Side-chain replacements in a minibinder against a Rhodoplanes elegans carrier domain-containing protein

Target, the carrier domain-containing protein: MDGTVMSHLTTPMRILDQAQPATRQEQVMVHPKQTAADQVRAVLCSVVSYEPDEITDDRTLYSLHADELEVDEIAVRLEIEFGVRIGADAVSGDTTVAELIATVVGRLEAA

Starting binder, 70 residues: RPPYRARKLERSADGRSWTLELDDRTFTVPVSDLPRGDRTVFYGIVEDDGHLYLVLIDVDTLRALVRRIN

Predicted starting complex, target first:
């Protein structure tokens, strides 16, 4: 789940039941996931008073002490930062950091 | 870095602006600069004194925050 191995490259190869071929490190098409995750975390750090290593994937926004207004702020800043629509029902205080990242990445891939 | 939370939020008599009373200052922002978002909030980015601020207003609870974003 926590694969962070992606980058901006041409056509990578994929394998399913084995590790990637030893020579493939590409790639690539999912590089935006890792970059987006870093940017989402930066927005969270700017809103809540926690260190980056305290903002783990399984924490909800309420557990990070974002109130309802700050939850709205987070959603708005992510829409502005990434140029996507997130929608009123996609982010709440019960949303986890992992879910928030997945939402942003999904909207970027659909764009 | 921390947000300024409005102690008082008022809409002008003509309905064309919001006034936010913060601890040490007052922001007055035209409604036209704060388009309504998808939730029950108005929001926008405003410039003041060379800095950019996110202004976010929840009209159901009459709460607002202002956060410098640069």
């Amino acid at each position: 789940m926590d694969g962070t191995v992606m980058s901006h490259l041409t056509t990578p190869m994929r394998i399913l039941d084995q590790a990637q071929p030893a020579t493939r490190q590409e790639q690539v098409m999912v590089h935006p996931k890792q970059t987006a995750a870093d940017q989402v975390r930066a927005v969270l750090c700017s809103v809540v008073s926690y260190e980056p290593d305290e903002i783990t994937d399984d924490r909800t926004l309420y557990s990070l002490h974002a109130d309802e207004l700050e939850v709205d702020e987070i959603a708005v800043r992510l829409e502005i930062e990434f140029g996507v629509r997130i929608g009123a029902d996609a982010v709440s205080g019960d949303t986890t950091v992992a879910e928030l990242i997945a939402t942003v990445v999904g909207r970027l891939e659909a764009a | 870095r921390p947000p300024y939370r409005a102690r008082k939020l008022e809409r002008s008599a003509d309905g064309r602006s919001w006034t936010l009373e913060l601890d040490d200052r007052t922001f007055t922002v035209p409604v036209s600069d704060l388009p309504r978002g998808d939730r029950t909030v108005f929001y926008g980015i405003v410039e003041d004194d060379g800095h950019l601020y996110l202004v976010l207003i929840d009209v159901d609870t009459l709460r607002a925050l202002v956060r410098r974003i640069n």

All structures, contacts and changes in binding described here came from computer prediction, and none was measured.

Round 1. Introducing Leu65Ile into the binder decreased its predicted affinity for the target. Leu65, on the binder's sixth strand, rested against the target's helical residues Leu69 and Glu73, and isoleucine reached the same partners, so the contacts alone did not explain the drop. Isoleucine branches closer to the backbone than leucine does, and that shape may have fitted the surface less well. The starting design remained the running best.

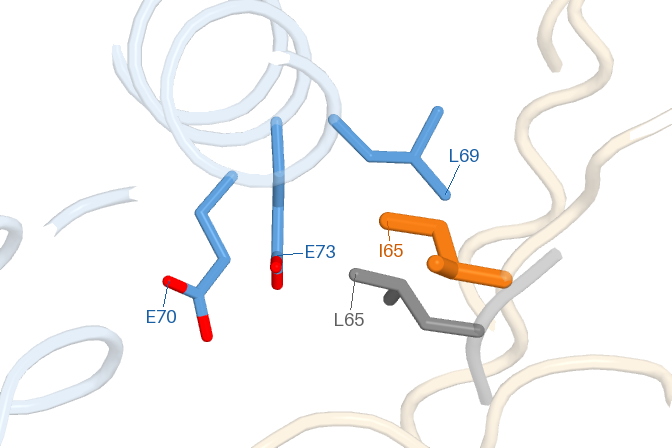
Leu65Ile beside the target's Leu69, Glu70 and Glu73, with the old side chain gray, the new one orange and target residues blue. Only one of the repeated predictions is pictured each time, with dashes for its possible hydrogen bonds; only those that persist from model to model count as bonds in the text.

Round 2. The variant carrying Arg5Ile and Asp38Asn, modelled in complex with the target, was seemingly a weaker binder. The binder's loop residue Arg5 had formed salt bridges with the target's Asp67 and Glu70, whereas isoleucine made no lasting contact. At binder loop position 38, asparagine lay against the target's Ala88 just as aspartate had. The pose shifted, bringing the binder's Arg63 against the target's Leu69. Losing a positive charge beside an acidic patch was the likelier cause, although the replacements were not tested separately. Neither was kept.

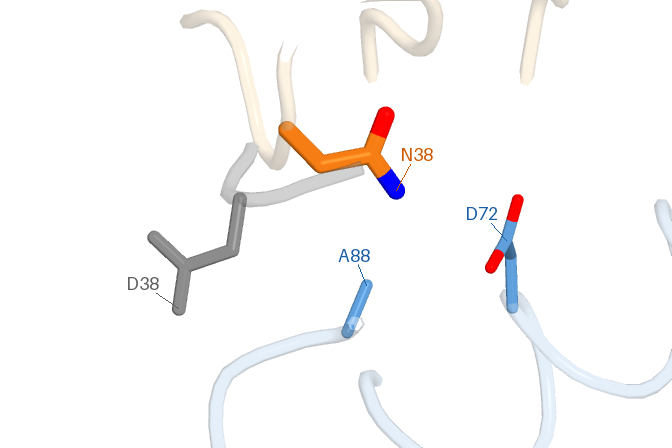
Asp38Asn near the target's Asp72 and Ala88, with the old binder laid onto the new pose.

Round 3. After Arg1Tyr and Arg63Pro, the modelled interface was plausibly less stable. The binder's terminal Arg1 had only grazed the target's Cys45, Ser46 and Val48, and tyrosine found no steady partner. Arg63, on the sixth strand, had formed a salt bridge with the target's Asp67, which disappeared with proline. Proline also lacks the backbone amide hydrogen used in strand pairing, so it may have disturbed the sheet. In the shifted pose, the binder's Thr61 and Leu62 met the target's Glu68 and Leu69 respectively, while its Val41 left the target's Asp72. Position 63 looked the more suspect, but was not isolated, and both replacements were dropped.

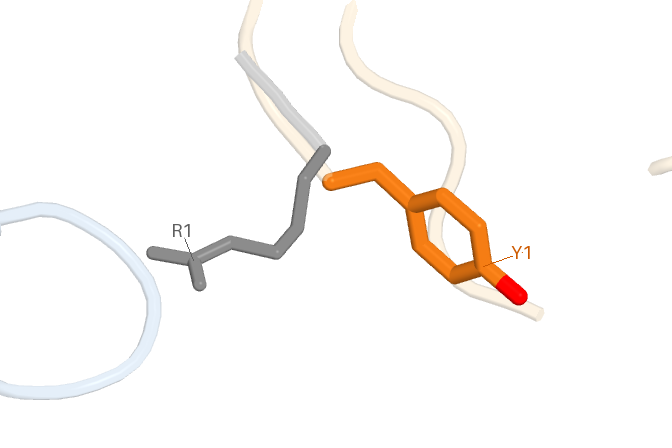
Arg1Tyr, with the old binder laid onto the new pose and no target residue close enough to draw.

Round 4. Leu56His likely made the binder much looser than the running best, according to the prediction. Leu56, on the fifth strand, had nestled among the target's Leu69, Asp72, Glu73 and Val76. With histidine, the binder could not be placed reliably, leaving no new contacts to read. A flat, polar ring was probably a poor substitute for an aliphatic side chain lying between the target's leucine and valine. Leu56 stayed.

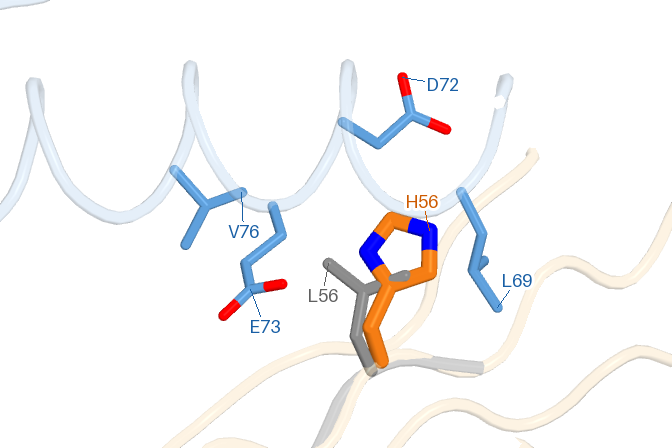
Leu56His among the target's Leu69, Asp72, Glu73 and Val76, with the variant laid onto the earlier design's pose.

Round 5. Introducing Asp58Leu sharply decreased the binder's predicted affinity. Asp58, also on the fifth strand, sat close to the target's Asp72, so removing its negative charge might have been expected to relieve repulsion. Instead, the variant had no dependable binding arrangement, a result the old contacts did not explain. The aspartate may have supported the binder's own structure near the end of the strand, and it was retained.

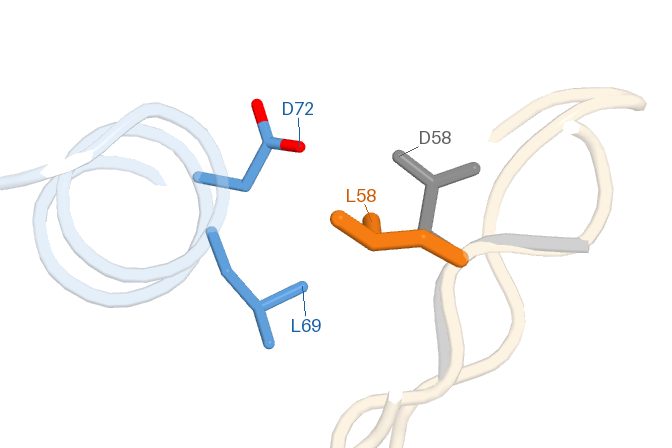
Asp58Leu near the target's Leu69 and Asp72, with the variant laid onto the earlier design's pose.

Round 6. Modelled with the target, the variant combining Arg39Gly and Leu65Arg appeared to be a far weaker binder. The binder's loop residue Arg39 had no steady contact to lose, while Leu65 had lain against the target's Leu69 and Glu73. The variant's position on the target was too uncertain to interpret. Arginine might have paired with the nearby acidic residues, but it also put a long, charged side chain where leucine had covered a nonpolar spot. Glycine could have loosened the loop as well, so the cause remained open. Both were discarded.

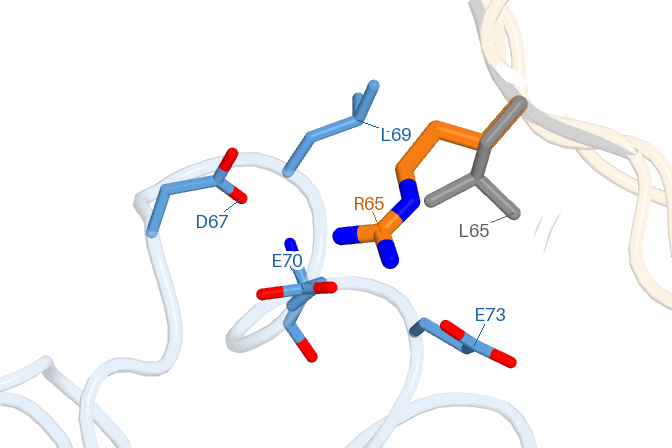
Leu65Arg near the target's Asp67, Leu69, Glu70 and Glu73, with the variant laid onto the earlier design's pose.

Round 7. The predicted interface after Arg39Asn was about as stable as before. Neither side chain at this binder loop position engaged the target consistently. The pose moved, with the binder's Arg5 settling against the target's Glu70 and its Val46 against the target's Met6, to no clear benefit. Arginine therefore seemed dispensable here, which pointed toward Leu65Arg in round 6 without clearing glycine. The running best was unchanged.

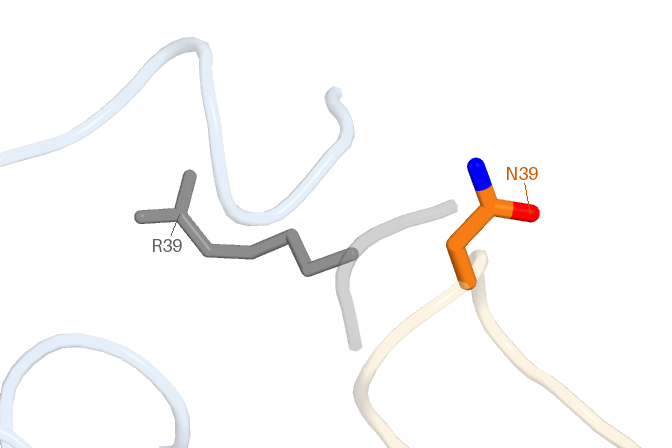
Arg39Asn, with the old binder laid onto the new pose and no target residue within drawing range.

Round 8. Leu65Tyr was predicted to make the binder far looser than the running best. In place of leucine's fit against the target's Leu69 and Glu73, there was no trustworthy pose at all. The large aromatic ring may have been too bulky for the space. Taken with the isoleucine and arginine variants, this suggested that binder position 65 depended on leucine's particular size and shape, and leucine stayed.

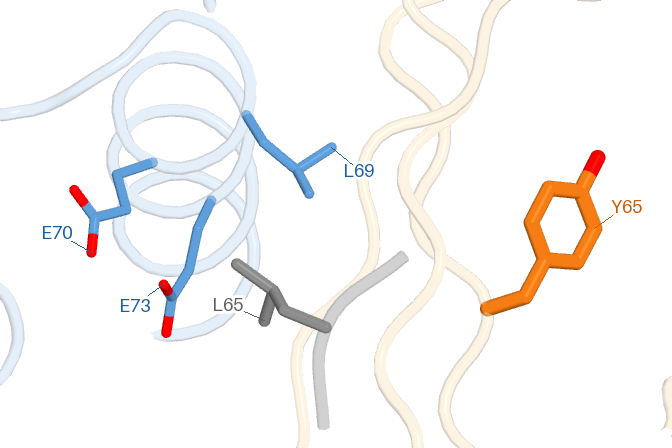
Leu65Tyr beside the target's Leu69, Glu70 and Glu73, with the variant laid onto the earlier design's pose.

Round 9. Introducing Pro35Arg into the binder increased its predicted affinity. Proline, in the loop before the fourth strand, had made no consistent contact, whereas arginine reached the target's Met13. The hydrocarbon stretch of an arginine can lie comfortably along a methionine, which may have accounted for the gain. Removing proline may also have freed the loop to adjust. This variant became the running best.

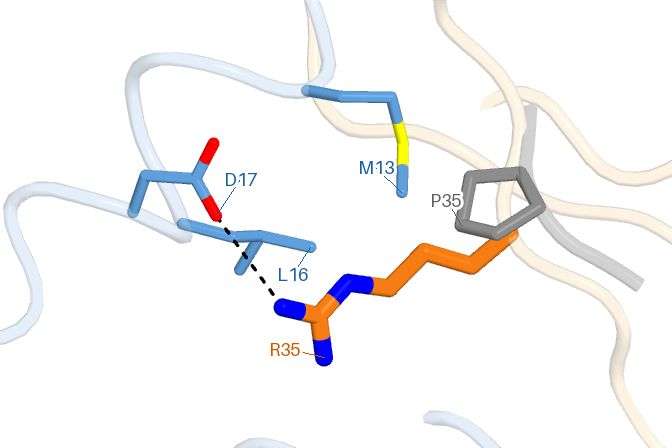
Pro35Arg near the target's Met13, Leu16 and Asp17, with the old binder laid onto the new pose.

Round 10. In the modelled complex, the Asp33Arg variant was seemingly no different as a binder. In the running best, the binder's loop residue Asp33 had touched the target's Met13. Arginine had no steady partner, and the binder adopted a different pose. That a charge reversal and the loss of this contact mattered so little suggested that neither was central to the interface. The replacement was not carried forward.

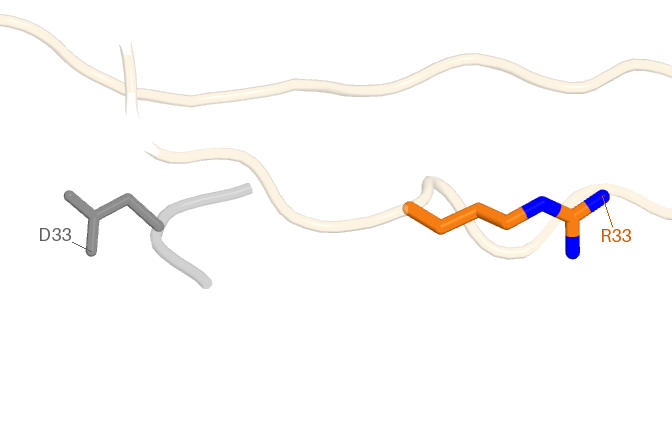
Asp33Arg, with the old binder laid onto the new pose and no target residue near enough to show.

Round 11. With Ile45Val, the computed interface was plausibly as stable as before. Ile45, on the binder's fourth strand, had only brushed the target's Thr11, Pro12, Met13, Ile15 and Ile80, and the shorter valine kept just a light touch with Ile80. Both residues are nonpolar and well suited to strands, and the missing methyl group had apparently contributed little. The running best kept isoleucine.

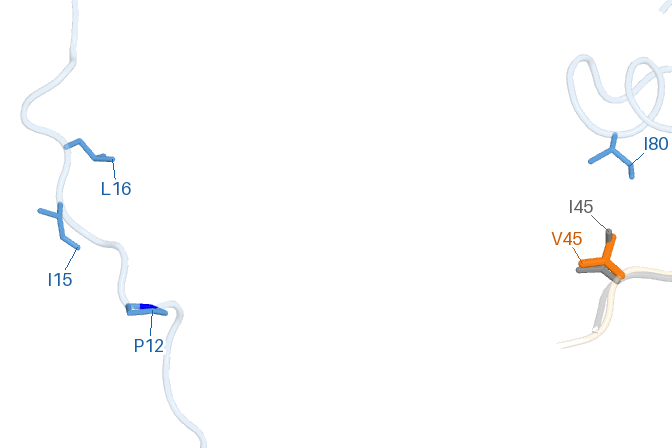
Ile45Val near the target's Pro12, Ile15, Leu16 and Ile80.

Round 12. Together, Asp48Glu and His51Tyr likely left the modelled binder neither tighter nor looser. Asp48, on the fourth strand, had skimmed the target's Val5 and Met6, and glutamate skimmed the target's Ser7 instead. At position 51, on the fifth strand, neither histidine nor tyrosine made steady contact. Both sites seemed too peripheral to matter much, and neither replacement was adopted.

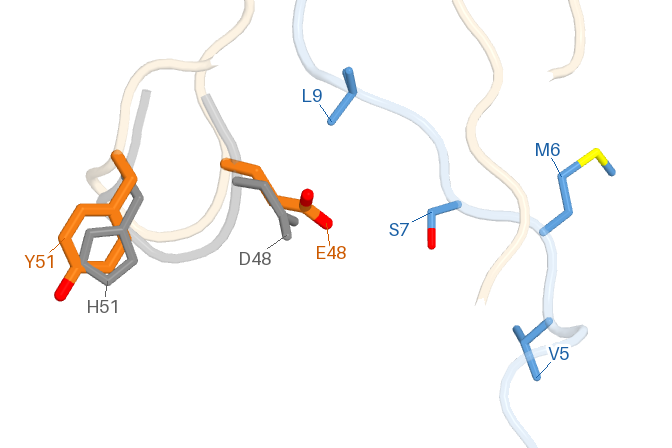
Asp48Glu and His51Tyr, shown with the target's Val5, Met6, Ser7 and Leu9.

Round 13. Introducing Gly44Thr raised the binder's predicted affinity for the target. Gly44, on the fourth strand, had made glancing contact with the target's Met13, and threonine had no steady contact at all. However, the pose shifted, and the backbone of the binder's Gly37 gained a hydrogen bond to the target's Arg85. Threonine favors strands much more than glycine does, so the benefit may have been indirect, with a firmer strand positioning the preceding loop. Thr44 joined Arg35 in the running best.

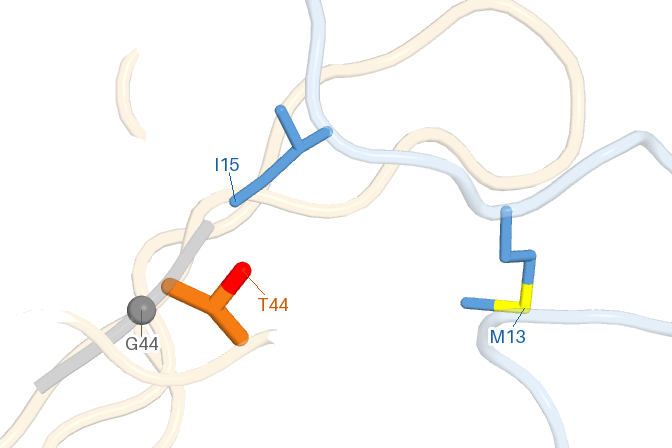
Gly44Thr near the target's Met13 and Ile15.

Round 14. The variant with Asp33Val and Val59Ala, modelled against the target, looked like a much weaker binder. Neither binder loop position held a steady target contact before or after, but the pose shifted. The binder's Leu34 came against the target's Asp72 and Ala88, and its Arg36 formed a salt bridge with that same aspartate. Meanwhile, the binder's Arg5 lost its salt bridges to the target's Asp67 and Glu70, and its Gly37 lost the hydrogen bond to the target's Arg85. The new contacts apparently did not compensate. Which replacement moved the binder was unclear, and both were rejected.

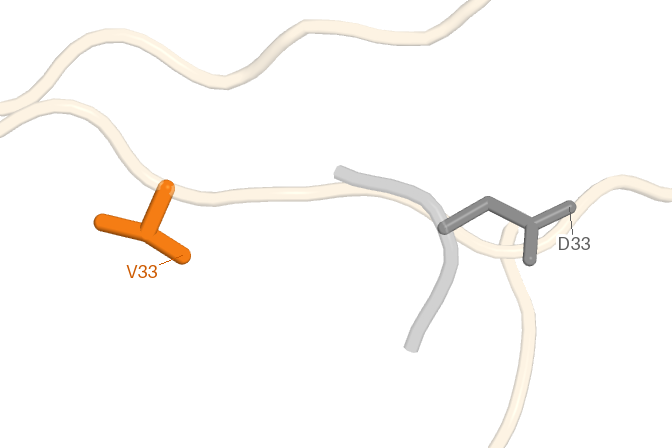
Asp33Val, with the old binder laid onto the new pose and no target residue close enough to appear.

Round 15. After Gly37His and Thr40Val, the predicted interface was plausibly more stable. Gly37 had offered only its backbone hydrogen bond to the target's Arg85. In a shifted pose, histidine preserved that bond, laid its ring against the target's Ala75, Val76 and Gly87, and hydrogen-bonded to the target's Glu79. A ring with polar nitrogens suited this nonpolar patch with an acidic edge. Binder loop position 40 made no steady contact as either threonine or valine, so histidine was the likelier contributor, though it was never tested alone. Both entered the running best.

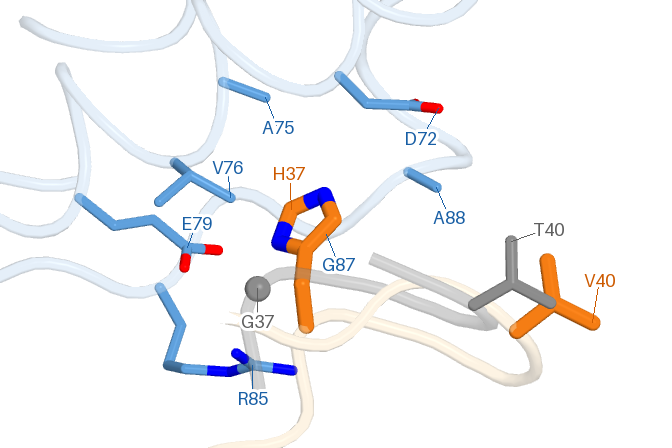
Gly37His and Thr40Val, shown with target residues including Ala75, Val76, Glu79, Arg85 and Gly87.

Round 16. Asp58Glu with Arg67Phe was predicted to make the binder much looser than the running best. Glutamate at binder position 58 remained close to the like-charged Asp72 of the target. The binder's Arg67, on the sixth strand, had hydrogen-bonded to the target's Ser46 backbone, leaned on its Val47 and Glu73, and formed salt bridges with its Glu70 and Glu73. Phenylalanine touched the target's Ser46, Glu73 and Arg77, but could supply none of those polar bonds. As the pose shifted, the binder's His37 gained contact with the target's Asp72 and Ala88, and its Leu65 with the target's Glu70. The binder's Ile45 and Ile69 came away from the target's Ile80 and Arg77 respectively. Losing arginine was an appealing explanation, but position 58 had also been sensitive in round 5, so either replacement could have mattered. Neither was kept.

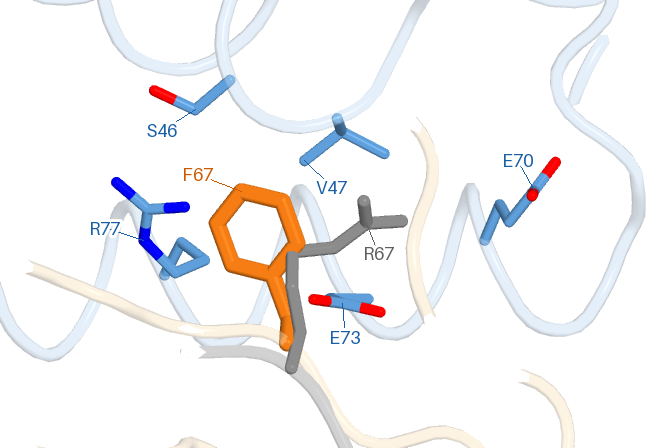
Arg67Phe beside the target's Ser46, Val47, Glu70, Glu73 and Arg77.

The best design overall came from round 15 and carried Pro35Arg, Gly37His, Thr40Val and Gly44Thr. It was predicted to bind far better than the starting design, with a confidently modelled interface.

Final binder: RPPYRARKLERSADGRSWTLELDDRTFTVPVSDLRRHDRVVFYTIVEDDGHLYLVLIDVDTLRALVRRIN

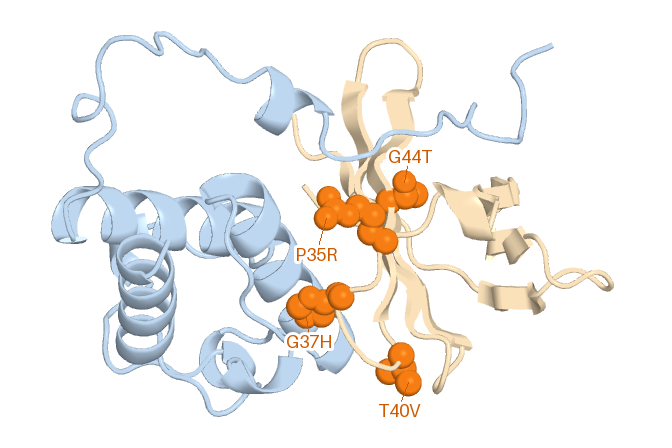
The whole final complex, with the target pale blue, the binder pale orange and the side chains that differ from the start as orange spheres.

Against this target, the predictions favored a sheet of nonpolar side chains laid along the helix running through the target's Leu69, Asp72, Glu73, Val76, Arg77 and Ile80. The binder's Val41, Tyr43, Ile45, Leu54, Leu56, Leu65 and Ile69 supplied that surface. Leucine was preferred at 56 and 65 over every alternative tried, while position 45 tolerated valine.

Beside that surface, the predictions favored arginines at binder positions 5, 63 and 67, facing the target's acidic Asp67, Glu70 and Glu73, although each was only ever replaced alongside another residue. On the other side, they favored histidine at binder position 37, reaching the target's Val76 and Glu79 while its backbone bonded to the target's Arg85. Threonine at 44 and arginine at 35 each helped as single replacements, even though neither was among the final design's main contacts.

The changes to avoid, on these predictions, were polar, bulky or differently branched substitutes for the binder's Leu56 and Leu65, loss of its acid-facing arginines, and swapping its Asp58 for leucine merely because a like charge lay nearby.